Designing a minibinder against a NifU C-terminal domain protein

The starting design is a 77-residue helical minibinder that lays its first helix across the target, a NIF system FeS cluster assembly NifU C-terminal domain-containing protein. All structures and outcomes here are computed predictions, and none has been checked by experiment.

Target sequence: MKEDVIKALEGIRPHLQRDGGDVELVAIEGDVVKVRLKGACGGCPMSQLTLKNGIERHVKAQVKGVRSVEAV

Starting design: PSETELEFRLFLLANRFFRALHAGRRGASRIIERYIRRLARFPRRLRRIFRDYVYDQLLEHGMADLAREFLRRMRQQ

Predicted complex (target, then binder):
């Protein structure tokens, strides 16, 4: 599971980097993936949640067994 | 781009939309127009996902009037 999560996250990093952001894997705790959002994510709650939801949808589509992705 | 990649890019567009609304530099109507125009490049199924997601988020954050205006403008497309 961990290697598949890393691969899924690497697939979206170029898109995030074009927008001035990035994502880092922090930990995998059971079926919950913990990430850290980097860069120009802004102070907007809707923006931060939208990025988290987009990342979550992508990871769950690519990796079996992931229940959720949480930002730390 | 693959379907999953295109779907992620849709959420990046939604992210930019919310950042623009938060910045408050332009009127909400103008921001809605701009992002609906950019959305036209996506397949209809993805445009509906964007519509529903943005509408729900605006409602959840207490922006009911803006949510209704957004939905009205989306339906005109």

On binder helix 1, F8 sits among target I12, H15, L16, G54 and I55, while F11 lies against target N53, G54 and R57. Binder E5, R9 and L12 gather around target H15, and binder E7 and R16 form salt bridges with target R57 and D19, respectively. At one end of the helix, T4 hydrogen bonds to target Q62. Toward the other, N15, F18 and H22 meet the target stretch from C44 to L51. Binder helix 3 adds Y53 against target T50 and N53, and its H61 joins the loop residue M63 at target M46.

Substitutions always refer to the binder. Each variant is compared with the current lead, initially the starting design.

1. F18L/H22S is predicted to weaken binding. On helix 1, the smaller leucine keeps target M46 but no longer reaches T50, and serine gives up histidine's contact with target C44, only grazing M46. Both substitutions remove packing, so either could be responsible.

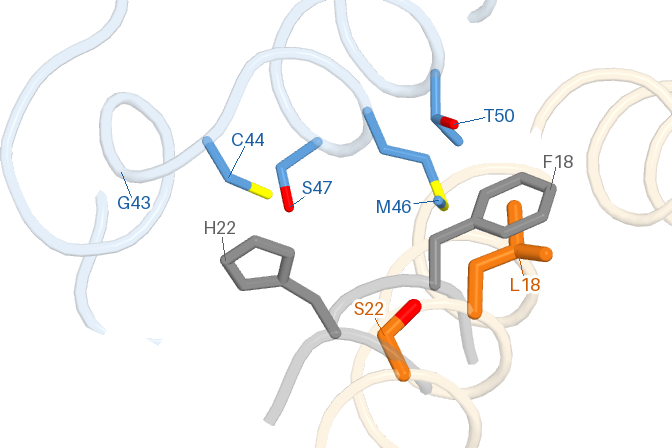
F18L/H22S near target C44, M46 and T50, with old side chains in gray, new ones in orange and target residues in blue. Dashes in these pictures mark polar contacts in a single prediction; a bond that most other predictions lack is treated as absent in the text.

2. F8Y/R16M ranks far lower. It adds a hydroxyl to a ring in a largely nonpolar target pocket and removes the charge that pairs with target D19. Either could be costly, but the variant cannot be placed reliably on the target, so there are no new contacts to interpret.

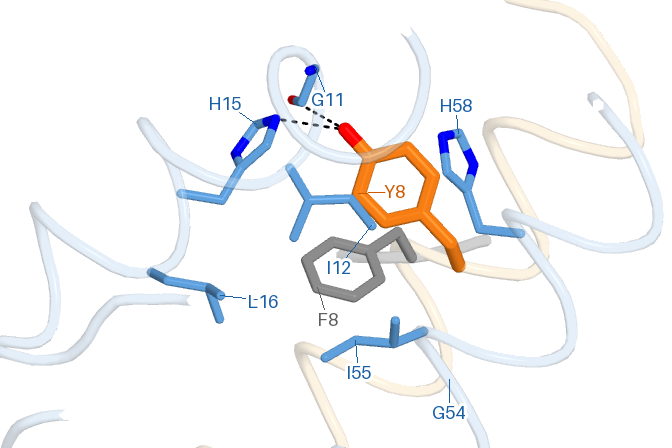
F8Y with target I12, H15, L16, G54 and I55.

3. T4S/H61F is expected to enhance affinity greatly and becomes the current lead. Near the start of helix 1, serine keeps the hydrogen bond to target Q62 and adds both a hydrogen bond and packing with target H58. On helix 3, phenylalanine covers target P45 as well as M46, nonpolar side chains that plausibly suit it better than histidine. This variant alone cannot divide the credit.

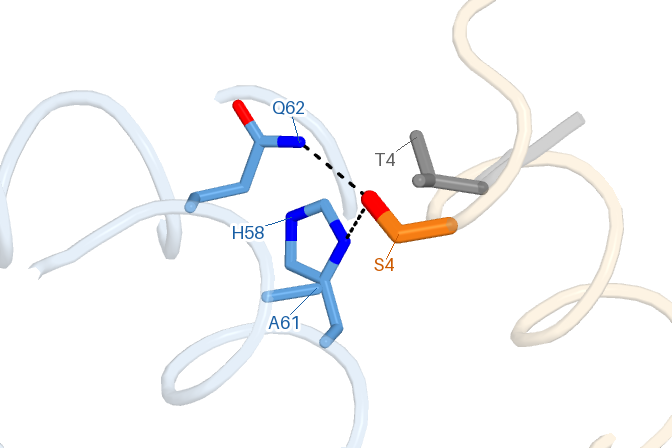
T4S beside target H58, A61 and Q62.

4. H22D is predicted to be tolerated, with no gain, and is not kept. Aspartate rests against target C44 just as histidine does, which suggests that this contact late in helix 1 does not need a ring.

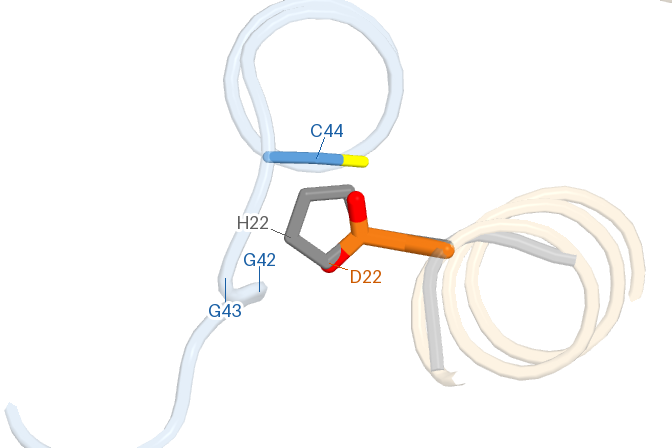
H22D beside target G42, G43 and C44.

5. E5L leaves predicted affinity about where it is, and the lead retains E5. Glutamate's hydrogen bond and packing with target H15 give way to glancing contacts with target G11, I12, H15 and H58, while binder R19 gains a hydrogen bond to the backbone of target D19. Either the original bond matters little or the new contacts offset it.

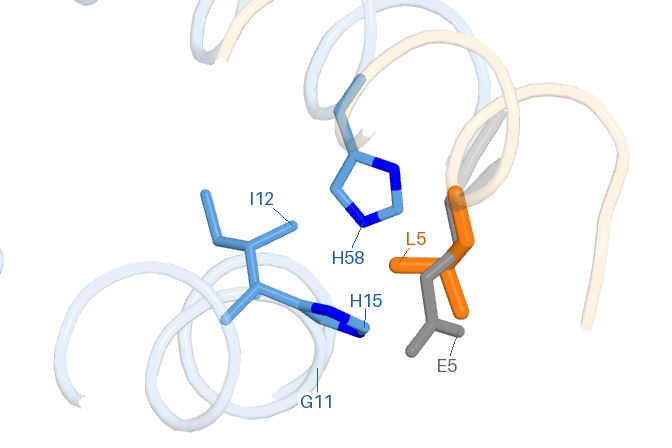
E5L with target G11, I12, H15 and H58.

6. R9A ranks level with the current lead and is not carried forward. Arginine lies against target H15, whereas alanine has no consistent partner. That contact appears dispensable, perhaps because other helix 1 residues also cover the histidine.

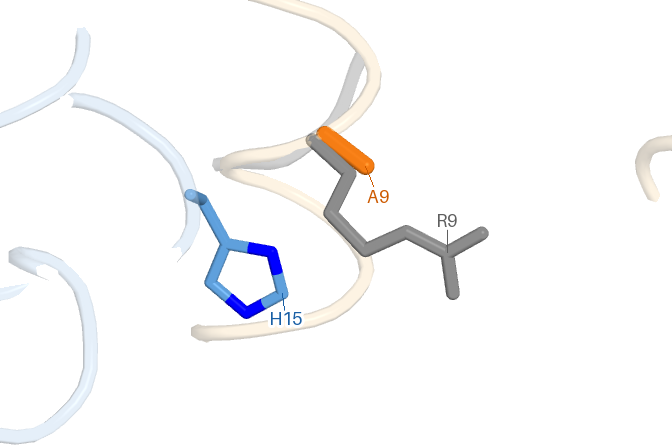
R9A next to target H15.

7. R16M/Y53L is expected to reduce affinity. Methionine cannot form the salt bridge to target D19, and leucine on helix 3 loses tyrosine's hydrogen bonds and packing with target T50 and N53, merely brushing T50. Binder F18 also loses target T50. New backbone hydrogen bonds from binder N15 apparently do not compensate, and the two substitutions cannot be judged separately.

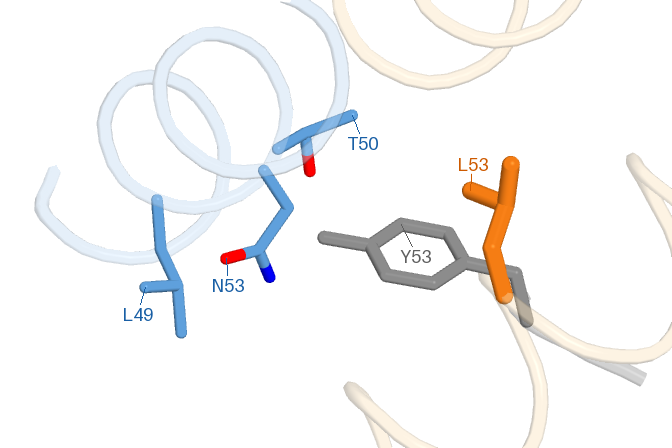
Y53L near target L49, T50 and N53.

8. R19A is predicted to be damaging. In the current lead, this helix 1 arginine reaches a target loop, hydrogen bonding to the backbone of A40 and lying against A40 and C41. Alanine only skims target S47, so the loss probably reflects the missing reach and hydrogen bond donors.

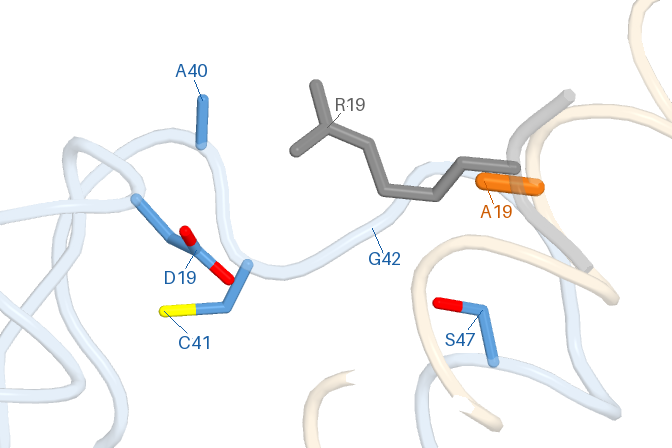
R19A with target D19, A40, C41 and S47.

9. F8M/F61Y is predicted to weaken binding sharply. Methionine retains target I12, G54 and I55 but loses H15 and L16, while tyrosine keeps phenylalanine's contacts with target P45 and M46. Poorer filling of the pocket around binder position 8 is the likelier cause, though a cost from the new hydroxyl cannot be excluded.

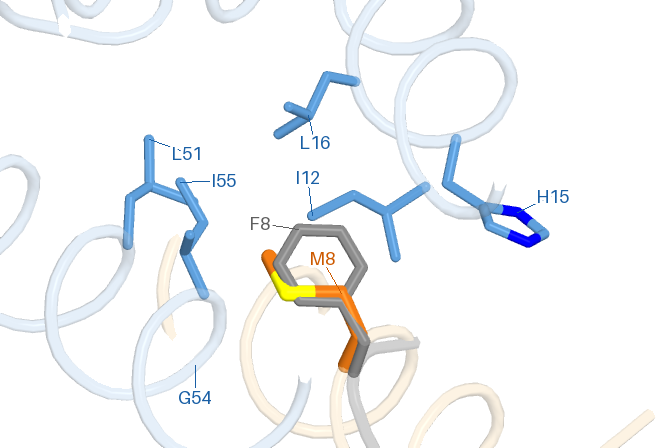
F8M among target I12, H15, L16, G54 and I55.

10. S4T, which restores the starting residue, ranks lower. With binder F61 present, threonine makes only faint contact with target H58, A61 and Q62, and serine's hydrogen bonds to H58 and Q62 disappear. The extra methyl may hinder placement of the hydroxyl. This indicates that serine contributes to the lead in its own right.

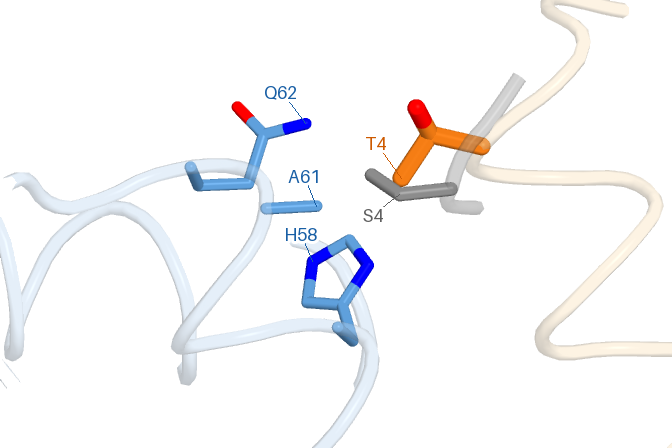
S4T beside target H58, A61 and Q62.

11. F18L on its own is expected to reduce affinity. Leucine again holds target M46 but loses T50, and binder H22 also loses target C44. The broad aromatic ring seems necessary to span this stretch of target helix, which could account for the first variant's result without any effect from H22S.

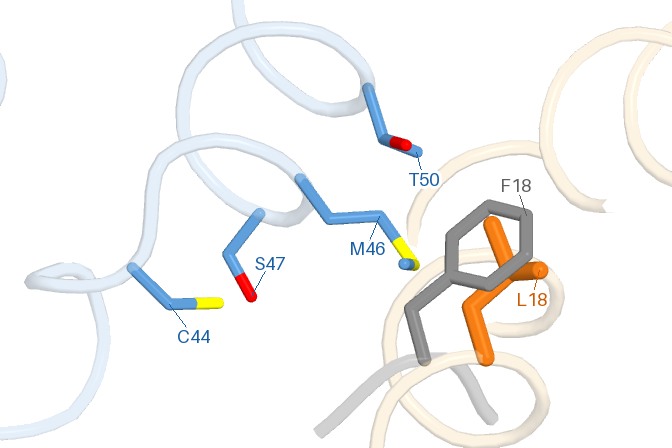
F18L with target C44, M46, S47 and T50.

12. F8Y alone is predicted to be highly damaging. Tyrosine keeps target I12 and H15 but trades L16, G54 and I55 for H58, and binder R9 loses target H15. The pocket probably has neither room nor a polar partner for the hydroxyl, forcing the ring aside. F8Y therefore causes a large drop even without R16M.

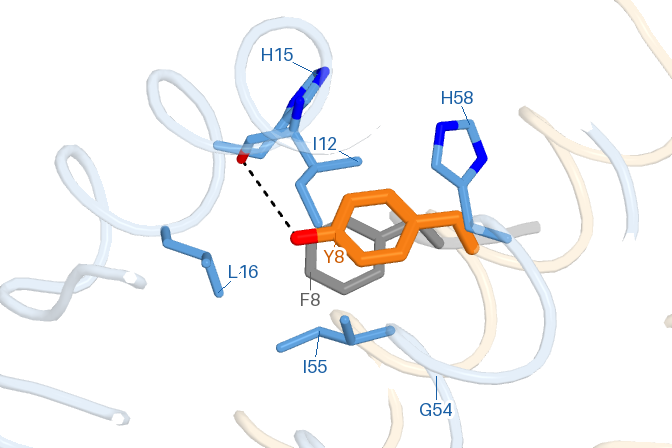
F8Y among target I12, H15, L16, G54, I55 and H58.

13. R9E/L58Y ranks far lower. Glutamate keeps arginine's contact with target H15 and even adds a hydrogen bond. On helix 3, leucine only grazes target M46, and tyrosine finds no lasting target contact. These contacts do not explain the drop. Charge reversal or crowding within the binder is possible, but neither substitution is isolated.

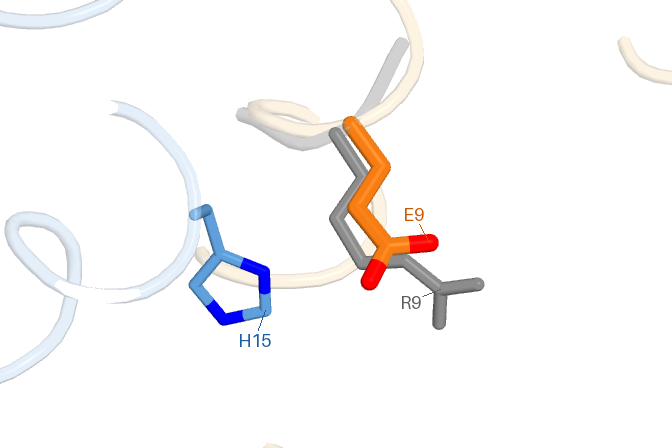
R9E next to target H15.

14. N15A is predicted to strengthen binding and joins T4S/H61F in the current lead. Asparagine, midway along helix 1, hydrogen bonds to target S47 and the backbone of A40 and touches L51. Alanine nestles against target S47, T50 and L51 and bonds to S47 through its own backbone. Binder F18 now reaches target S47 too, and binder R19 gains a salt bridge with target D19 and a hydrogen bond to S47. The smaller side chain seems to let the helix settle more snugly, benefiting its neighbors.

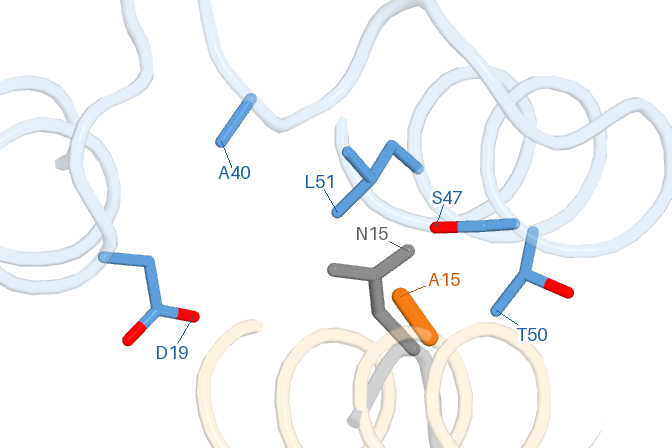
N15A with target D19, A40, S47, T50 and L51.

15. H22D, now in the presence of N15A, leaves expected affinity essentially unchanged, so histidine stays. Both side chains contact target C44, and the loss of packing between binder R16 and target D19 has no evident net cost.

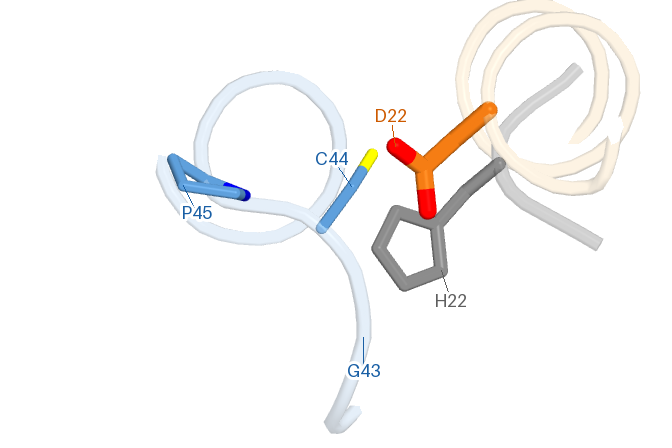
H22D beside target G43, C44 and P45.

16. R9Q is predicted to be tolerated but offers no advantage and is not kept. Glutamine lies against target H15 much as arginine does. Together with R9A, this suggests that the position needs no positive charge, although it leaves open whether a negative one is acceptable.

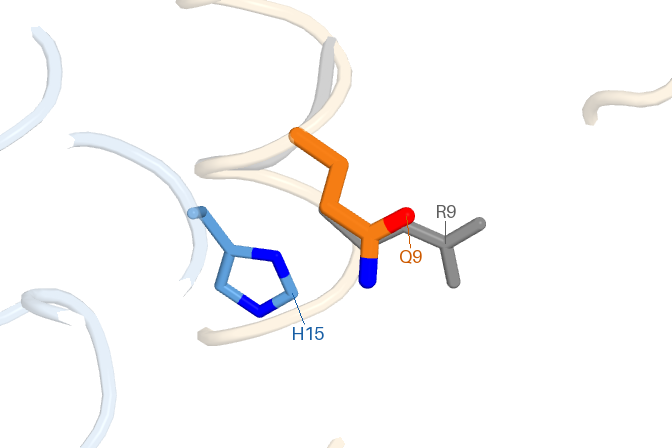
R9Q next to target H15.

The best design overall is variant 14, which carries T4S/N15A/H61F. It ranks far higher than the starting design, and its interface is predicted with confidence.

Final design: PSESELEFRLFLLAARFFRALHAGRRGASRIIERYIRRLARFPRRLRRIFRDYVYDQLLEFGMADLAREFLRRMRQQ

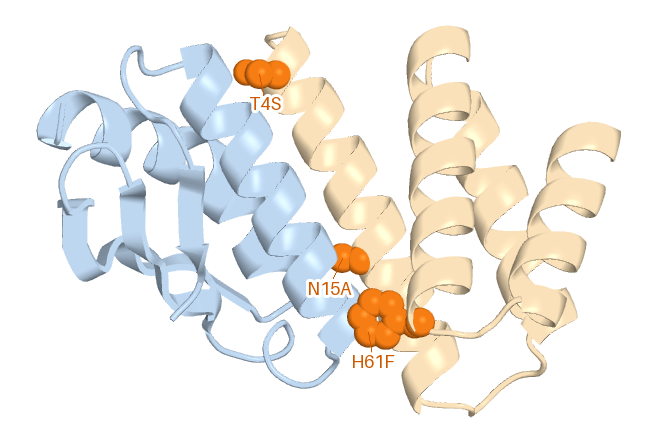
The final complex, with the target in pale blue, the binder in pale orange and the side chains changed by T4S/N15A/H61F as orange spheres.

For this target, the predictions favor a helix anchored by aromatic side chains. The clearest preference is for phenylalanine at binder position 8, in the pocket formed by target I12, H15, L16, G54 and I55. Binder F18 spans target M46 to T50, and F11, never varied, lies along the same target surface. Small residues are preferred at two binder positions: serine at 4, bonding to target H58 and Q62, and alanine at 15, against target S47, T50 and L51.

Around that core, the predictions favor arginine at binder position 19, within reach of target D19 and S47. They also support keeping binder R16 for its salt bridge, Y53 for its hydrogen bonds and F61 against target M46, although that evidence comes only from paired substitutions. Binder positions 5, 9 and 22 allow some variation. The changes to avoid are tyrosine and probably methionine at 8, leucine at 18, alanine at 19, a return to the larger starting residues at 4 or 15, and the pairs R16M/Y53L and R9E/L58Y.